Mutating a minibinder against an RES domain-containing protein

The target is an RES domain-containing protein from Gammaproteobacteria.

Target sequence: MIGYRIVKTKFLDSAWSGYGAQQYGGRWNHKGKAMIYLATSVSLAMLECLVHFDEAALLQHYTLLSIEVADTDIITLAPNALPANWQQFTAPQETMDIGSEWLDSATSVGLLVPSAVVPMESNLLINPQHADFAAYLASAQAIPHLFDARLK

Starting binder: SRRREREERMERQRRFYIELARRNGVPLTPQLLQAIELIVELRARVREAGKSVAEFLDALMLVMHGMDPKGQREFAEEFIRR

A model of the two together, with the target as the first chain:
């Protein structure tokens, strides 16, 4: 399975660390837990970072990152394990608990969860501290991606 | 008036994000519209505190992946205090 994320080219050095999630928490992790959030399609990746563009930043270079993880190293969150409030705008404790427990268990490199933004699509969560993760970084690709800066 | 200018800026920024979504084939879901309202609000707070919005968005982009609305508000408050 291929996961995607978009980053500014100048920040490539930290792109695979899970630092932002570790510092501030995320929907699927508590503060203090490193996690990488990927989209399962390029269009989902663009949507999830879209609201962080400044009008002037459309002239800046962005890089599309991809990484391939073997399906045998990915667990899919069972639909019956999904909390009723999982899509709440402010992330609920229950989804943070699920992702943090998965990190601590070290059972897989990846966890597949529904996207809170587009529920019919998925995010691929990565445990950057899993023993097998570093081997997958060899498959990581960086592709320059420029948004169309012309607006009417 | 200052209130009118603020409201006009926020409305231009909403239109910017909506048009950006349309140009990139992104559906205008309720979740996306809520995310747009949040970032437009946070940009206004950063600007009103006398901080650079461009620097704020760069710093947020670096740390954003997986950050929910609560985390975004916390990050903005920390950025303003710097």
């Amino acid at each position: 399975m291929i996961g995607y994320r978009i980053v500014k080219t100048k920040f490539l050095d930290s792109a695979w660390s899970g630092y932002g999630a570790q510092q501030y928490g995320g929907r699927w992790n508590h503060k203090g837990k490193a996690m990488i959030y990927l989209a399962t399609s390029v269009s989902l990746a663009m949507l999830e970072c879209l609201v962080h563009f400044d009008e002037a930043a459309l002239l800046q270079h962005y890089t599309l990152l991809s990484i391939e993880v073997a399906d045998t190293d990915i667990i899919t969150l069972a639909p019956n394990a999904l909390p009723a409030n999982w899509q709440q705008f402010t992330a609920p404790q229950e989804t943070m608990d699920i992702g943090s427990e998965w990190l601590d268990s070290a059972t897989s490199v990846g966890l597949l969860v529904p996207s809170a933004v587009v529920p019919m699509e998925s995010n691929l969560l990565i445990n950057p501290q899993h023993a097998d993760f570093a081997a997958y970084l060899a498959s990581a690709q960086a592709i320059p991606h420029l948004f169309d800066a012309r607006l009417k | 008036s200052r209130r009118r200018e603020r409201e006009e800026r926020m409305e231009r920024q909403r239109r910017f994000y909506i048009e950006l979504a349309r140009r990139n084939g992104v559906p205008l879901t309720p979740q996306l519209l809520q995310a747009i309202e949040l970032i437009v609000e946070l940009r206004a707070r950063v600007r009103e505190a006398g901080k650079s919005v461009a620097e704020f968005l760069d710093a947020l982009m670096l740390v954003m992946h997986g950050m929910d609305p609560k985390g975004q508000r916390e990050f903005a408050e920390e950025f303003i205090r710097r």

All structures and outcomes here come from computed predictions, not measurements.

1. In the starting binder, Ile39 rests on target Val51, and Gly66 shares a backbone hydrogen bond with target Arg27. What happens to predicted binding in I39W/G66I? It likely goes down, so the starting design remains the parent. No reliable pose emerges, perhaps because one or both larger side chains lack room.

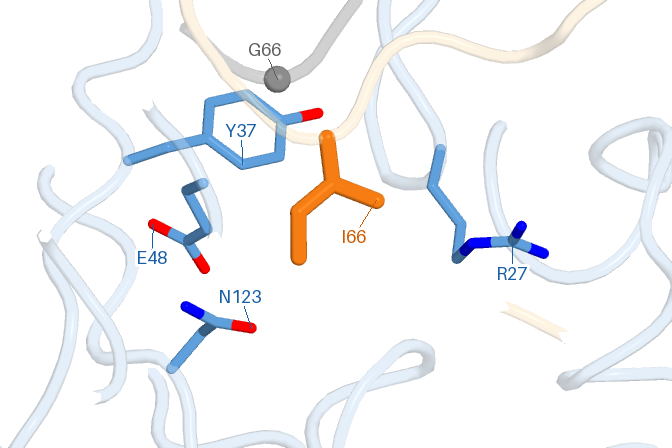
G66I with target Arg27, Tyr37, Glu48 and Asn123; old side chains are gray, new ones orange and target residues blue. These views use one predicted model apiece and draw its polar contacts as dashes; the discussion ignores those that don't recur across predictions.

2. Binder Met61 touches target Cys49 and Tyr62, while Asp68 hydrogen-bonds to the target's Ala91 backbone. Does M61Q/D68N enhance predicted affinity? Yes, and it becomes the parent. Gln61 meets target Lys8, Phe11 and His52, and Asn68 bonds to the target's Gly25 backbone. Asparagine can donate hydrogen bonds, which may help reseat the loop, but neither mutation is tested alone.

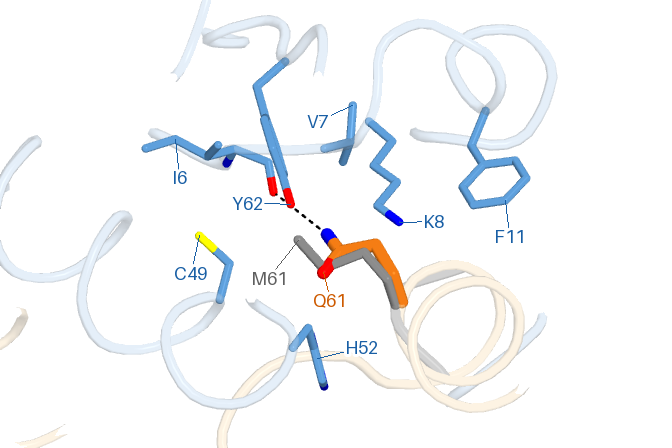
M61Q with target Lys8, Phe11, Cys49, His52 and Tyr62.

3. Binder Arg23 in helix 1 contacts target Leu151, and Gln31 in helix 2 contacts target Val117. Is R23E/Q31N expected to make a stronger partner? Yes, and both mutations carry forward. Glu23 has no lasting contact, whereas Asn31 hydrogen-bonds to the target backbone at Gln87 and Ala116. The shorter amide may fit better, though the charge reversal could also contribute.

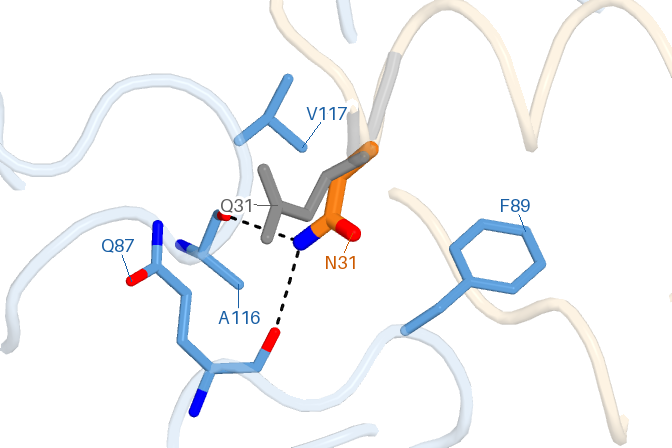
Q31N with target Gln87, Phe89, Ala116 and Val117.

4. Binder Val26 touches target Leu47, while Gln61 and Leu62 share target Phe11. Where does V26Y/Q61M/L62R land relative to the parent? Above it in the predictions, becoming the new parent. Tyr26 lies against target Ser43, Met46 and Leu47, adding backbone hydrogen bonds. Met61 regains target Cys49 and Tyr62, and Arg62 keeps target Phe11. Fuller packing plausibly explains the joint gain.

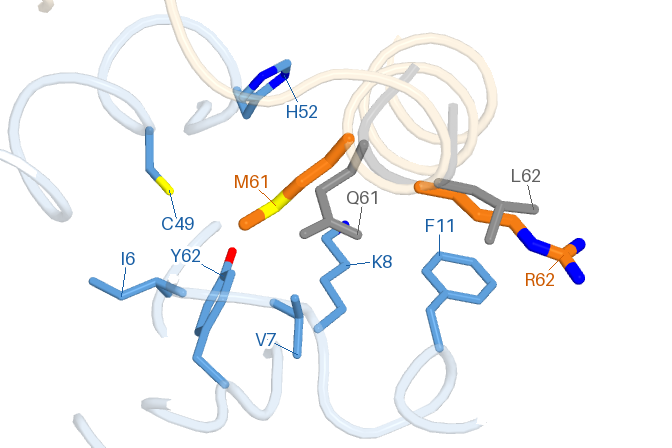
Q61M/L62R with target Ile6, Phe11, Cys49, His52 and Tyr62.

5. Binder Phe16 lies against target Asp54 and Glu55, Gln34 against target Phe89, and Met67 against target Val51 and Val117. How does modelled binding respond to F16K/Q34W/M67F? It likely falls sharply. Both new aromatics touch target Phe89, but Lys16 finds no stable partner despite the nearby acids. Losing the ring at 16 may loosen helix 1.

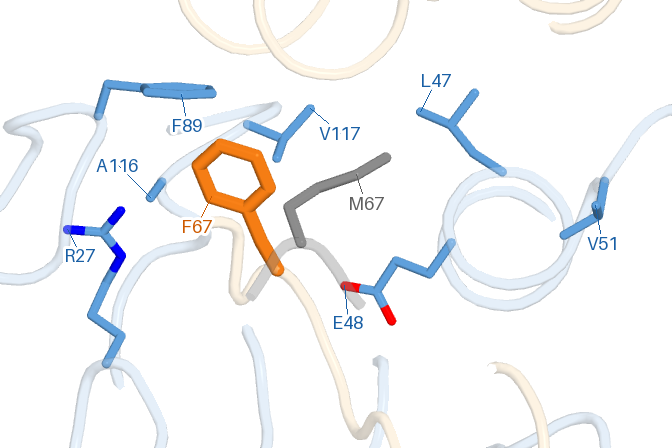
M67F with target Arg27, Val51, Phe89, Ala116 and Val117.

6. Binder Asn24 grazes target Met46, and Tyr26 hydrogen-bonds to target Ser43 and Leu47. Does N24M/Y26N show enhanced computed affinity? No, greatly diminished. The model cannot place this mutant reliably. Asparagine may be too short to replace tyrosine, although Met24 could share the blame.

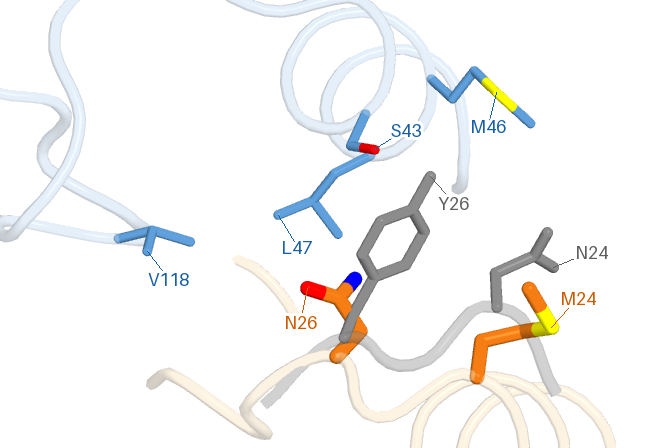
N24M/Y26N overlaid on the parent's pose, with target Ser43, Met46, Leu47 and Val118.

7. Binder Ile36 sits on target Leu50, and Val63 on target Tyr24. Would I36V/V63L be a stronger predicted partner? No, an equivalent one, so the parent stays. Val36 only brushes target Val51, while Leu63 adds target Tyr19 and Gly20. Packing gained may offset packing lost.

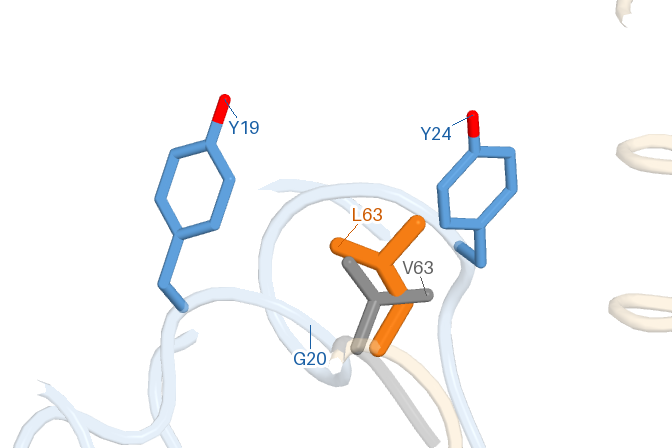
V63L with target Tyr19, Gly20 and Tyr24.

8. Binder Tyr26 grips the target helix around Leu47, Arg62 touches target Phe11, and Glu78 hydrogen-bonds to target Tyr24. Where does Y26M/R62M/E78L land? Far below the parent in the predictions, with no dependable pose. The new side chains cannot supply the old hydrogen bonds, which may explain the drop.

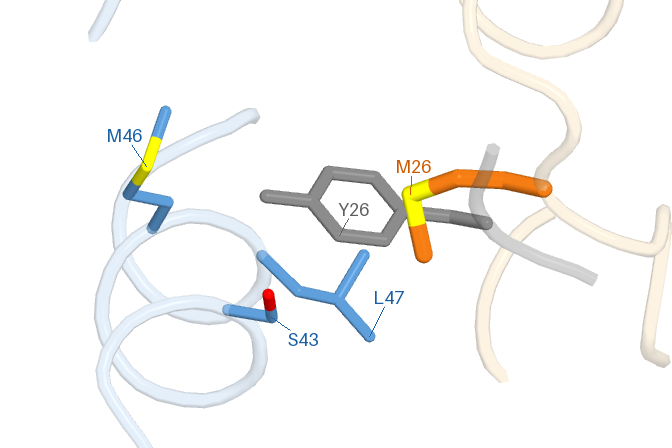
Y26M overlaid on the parent's pose, with target Ser43, Met46 and Leu47.

9. Binder Phe16 covers target Asp54 and Glu55, and Gly66 skims target Glu48. What happens to predicted binding in F16Y/G66K? It drops steeply, and the pose is too uncertain to read contacts from. The loop may need glycine's small size or flexibility, consistent with mutant 1, but the added hydroxyl could also matter.

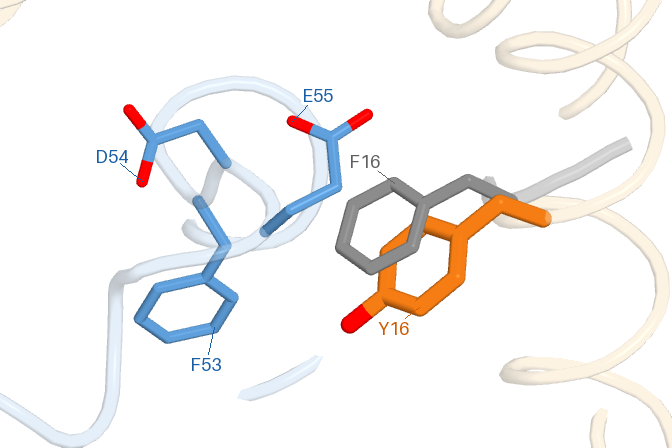
F16Y overlaid on the parent's pose, with target Phe53, Asp54 and Glu55.

10. Binder Asn31 hydrogen-bonds to target Gln87 and Ala116, and His65 to target Arg5. Does N31L/H65F enhance modelled affinity? No, it is much diminished. Leu31 contacts target Phe89, Ala116 and Val117, while Phe65 moves to target Tyr37, Leu38 and Glu48. Nonpolar contact apparently cannot repay the lost hydrogen bonds.

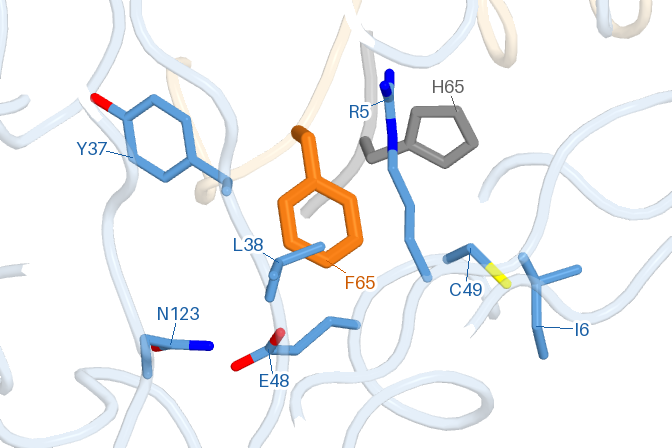
H65F with target Arg5, Tyr37, Leu38 and Glu48.

11. Binder Ala35 touches target Phe89, and Asp58 forms salt bridges with target Lys8 and Lys10. Should we expect a stronger partner from A35S/D58P? No, an equivalent one is predicted, and the parent is kept. Ser35 makes only glancing contact, and Pro58 leans on target Lys8. The salt bridges may contribute little; the contacts do not explain why helix 3 tolerates proline.

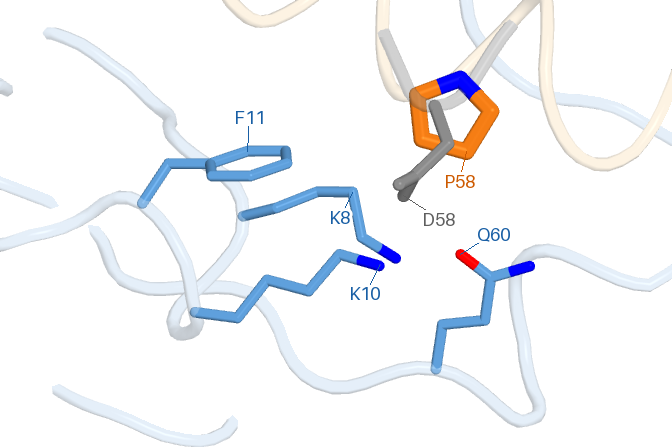
D58P with target Lys8, Lys10, Phe11 and Gln60.

12. Binder Tyr26 bonds to the target backbone at Ser43 and Leu47, and binder Asn68 does so at target Gly25. Where does the reversion Y26V/N68D land? It is predicted below the parent. Val26 reaches only target Leu47, and Asp68 returns to target Ala91. At least one of the lost backbone attachments probably matters.

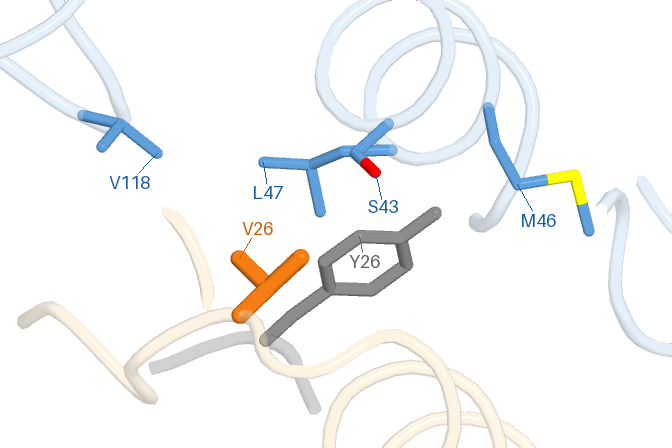
Y26V with target Ser43, Met46, Leu47 and Val118.

13. Binder Leu20 nestles against target Leu50 and Phe53, while Asn68 bonds to target Gly25. What does L20F/N68I do to computed binding? It likely lowers it greatly, leaving no trustworthy pose. Phenylalanine may crowd helix 1, and isoleucine's side chain cannot keep the loop's hydrogen bond.

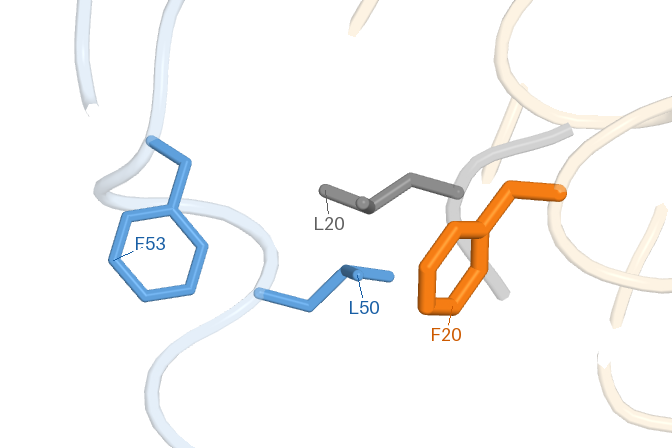
L20F overlaid on the parent's pose, with target Leu50 and Phe53.

14. Binder His65 hydrogen-bonds to target Arg5, and Glu78 in helix 4 to target Tyr24. Is predicted affinity enhanced in H65N/E78N? No, it is sharply diminished. Asn65 bonds to the target's Tyr37 backbone instead, and Asn78 scarcely reaches target Tyr24. Polarity alone seems insufficient without the original reach and geometry.

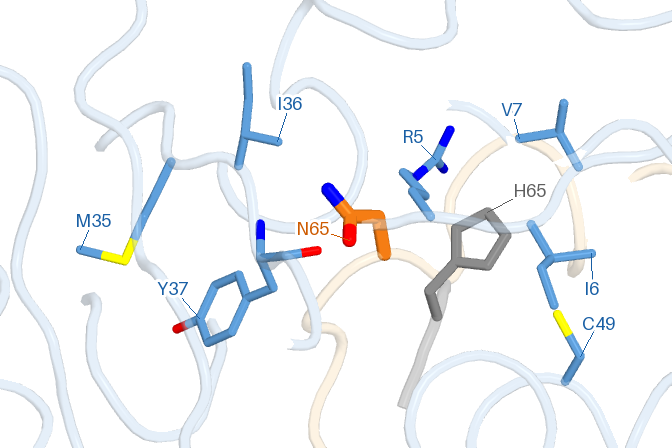
H65N with target Arg5, Ile6 and Tyr37.

15. Binder Leu20 contacts target Leu50 and Phe53, and Asn31 bonds to target Gln87 and Ala116. Does L20I/N31L make a stronger modelled partner? No, a weaker one. Ile20 loses target Phe53, and Leu31 again trades hydrogen bonds for packing. Both mutants carrying N31L fall behind, suggesting, without proving, that the amide matters.

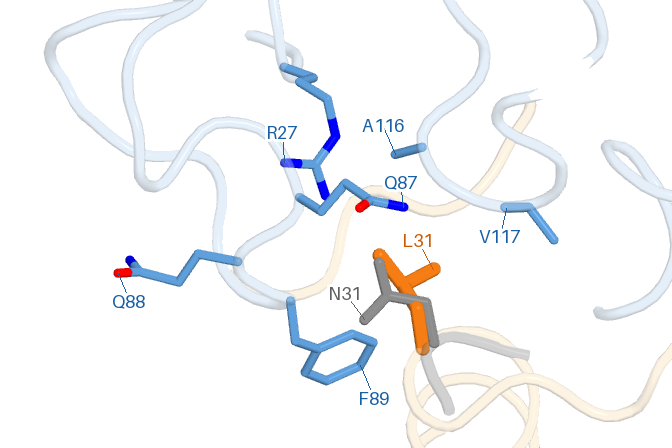
N31L with target Gln87, Phe89, Ala116 and Val117.

16. Binder Leu20 meets target Leu50 and Phe53, and Phe75 meets target Tyr24. Where does L20F/F75W stand? Below the parent, by prediction. Both replacements keep those partners, but binder Phe16, Tyr26 and Asp58 lose contacts, so extra bulk may disturb the fit. The drop is milder than in mutant 13, hinting that N68I adds harm there.

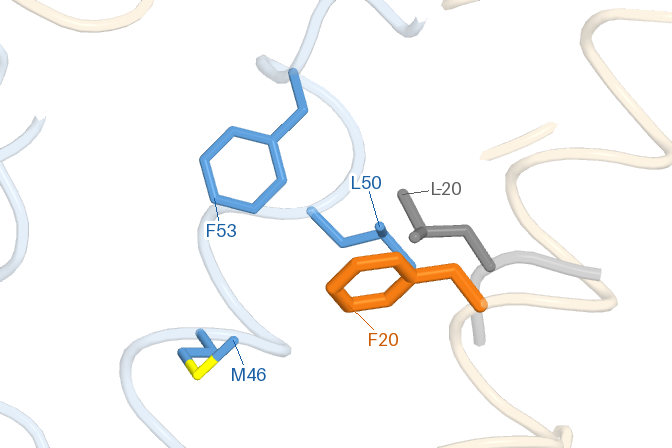
L20F with target Met46, Leu50 and Phe53.

17. Binder Ile39 rests on target Val51, and Arg62 on target Phe11. What happens to predicted binding in I39Q/R62F? It falls a long way. Phe62 spreads across target Phe11, Ser14 and Tyr19, but Gln39 hardly reaches target Val51, the binder shifts, and helix 1 loses contacts. A polar side chain probably suits this hydrophobic spot poorly, though either mutation could drive the shift.

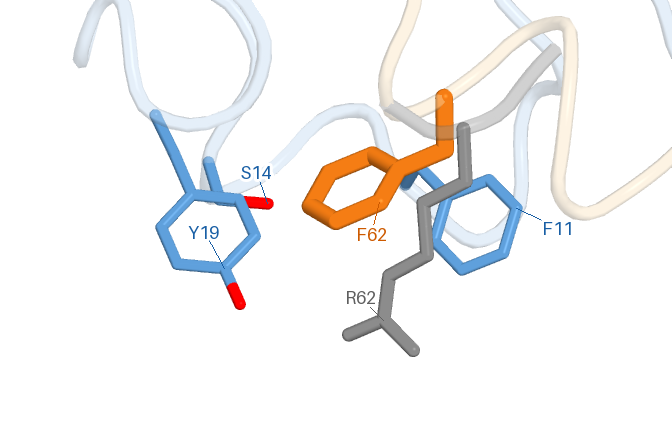
R62F with target Phe11, Ser14 and Tyr19.

The best design is mutant 4, predicted to bind far better than the start. It carries R23E/V26Y/Q31N/L62R/D68N, with Met61 restored.

Final binder: SRRREREERMERQRRFYIELARENGYPLTPNLLQAIELIVELRARVREAGKSVAEFLDALMRVMHGMNPKGQREFAEEFIRR

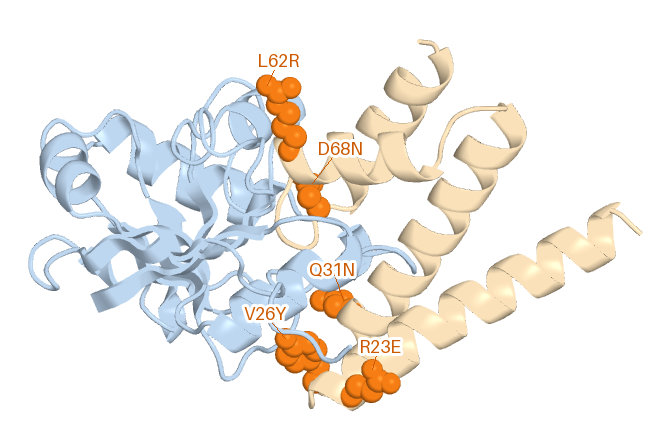
The final complex, with the target pale blue, the binder pale orange and side chains changed from the start as orange spheres.

The predictions favor a binder that combines close hydrophobic packing with hydrogen bonds to the target's backbone. Those bonds come from tyrosine at binder positions 17 and 26, threonine at 29 and short amides at 31 and 68. For packing, they favor Phe16 against target Asp54 and Glu55, aliphatic Leu20 and Ile39 against target Leu50 and Val51, and flexible Met61 near target Cys49 and Tyr62. Binder His65 and Glu78 have the reach to hydrogen-bond with target Arg5 and Tyr24. Binder positions 35, 36, 58 and 63 appear more forgiving.

The predictions discourage bulk at binder positions 20 and 66, bulky or polar replacements at 39, nonpolar ones at 31 and 68, and giving up Phe16, Tyr26, His65 or Glu78. Because the mutations come in groups, each single-position preference remains an inference.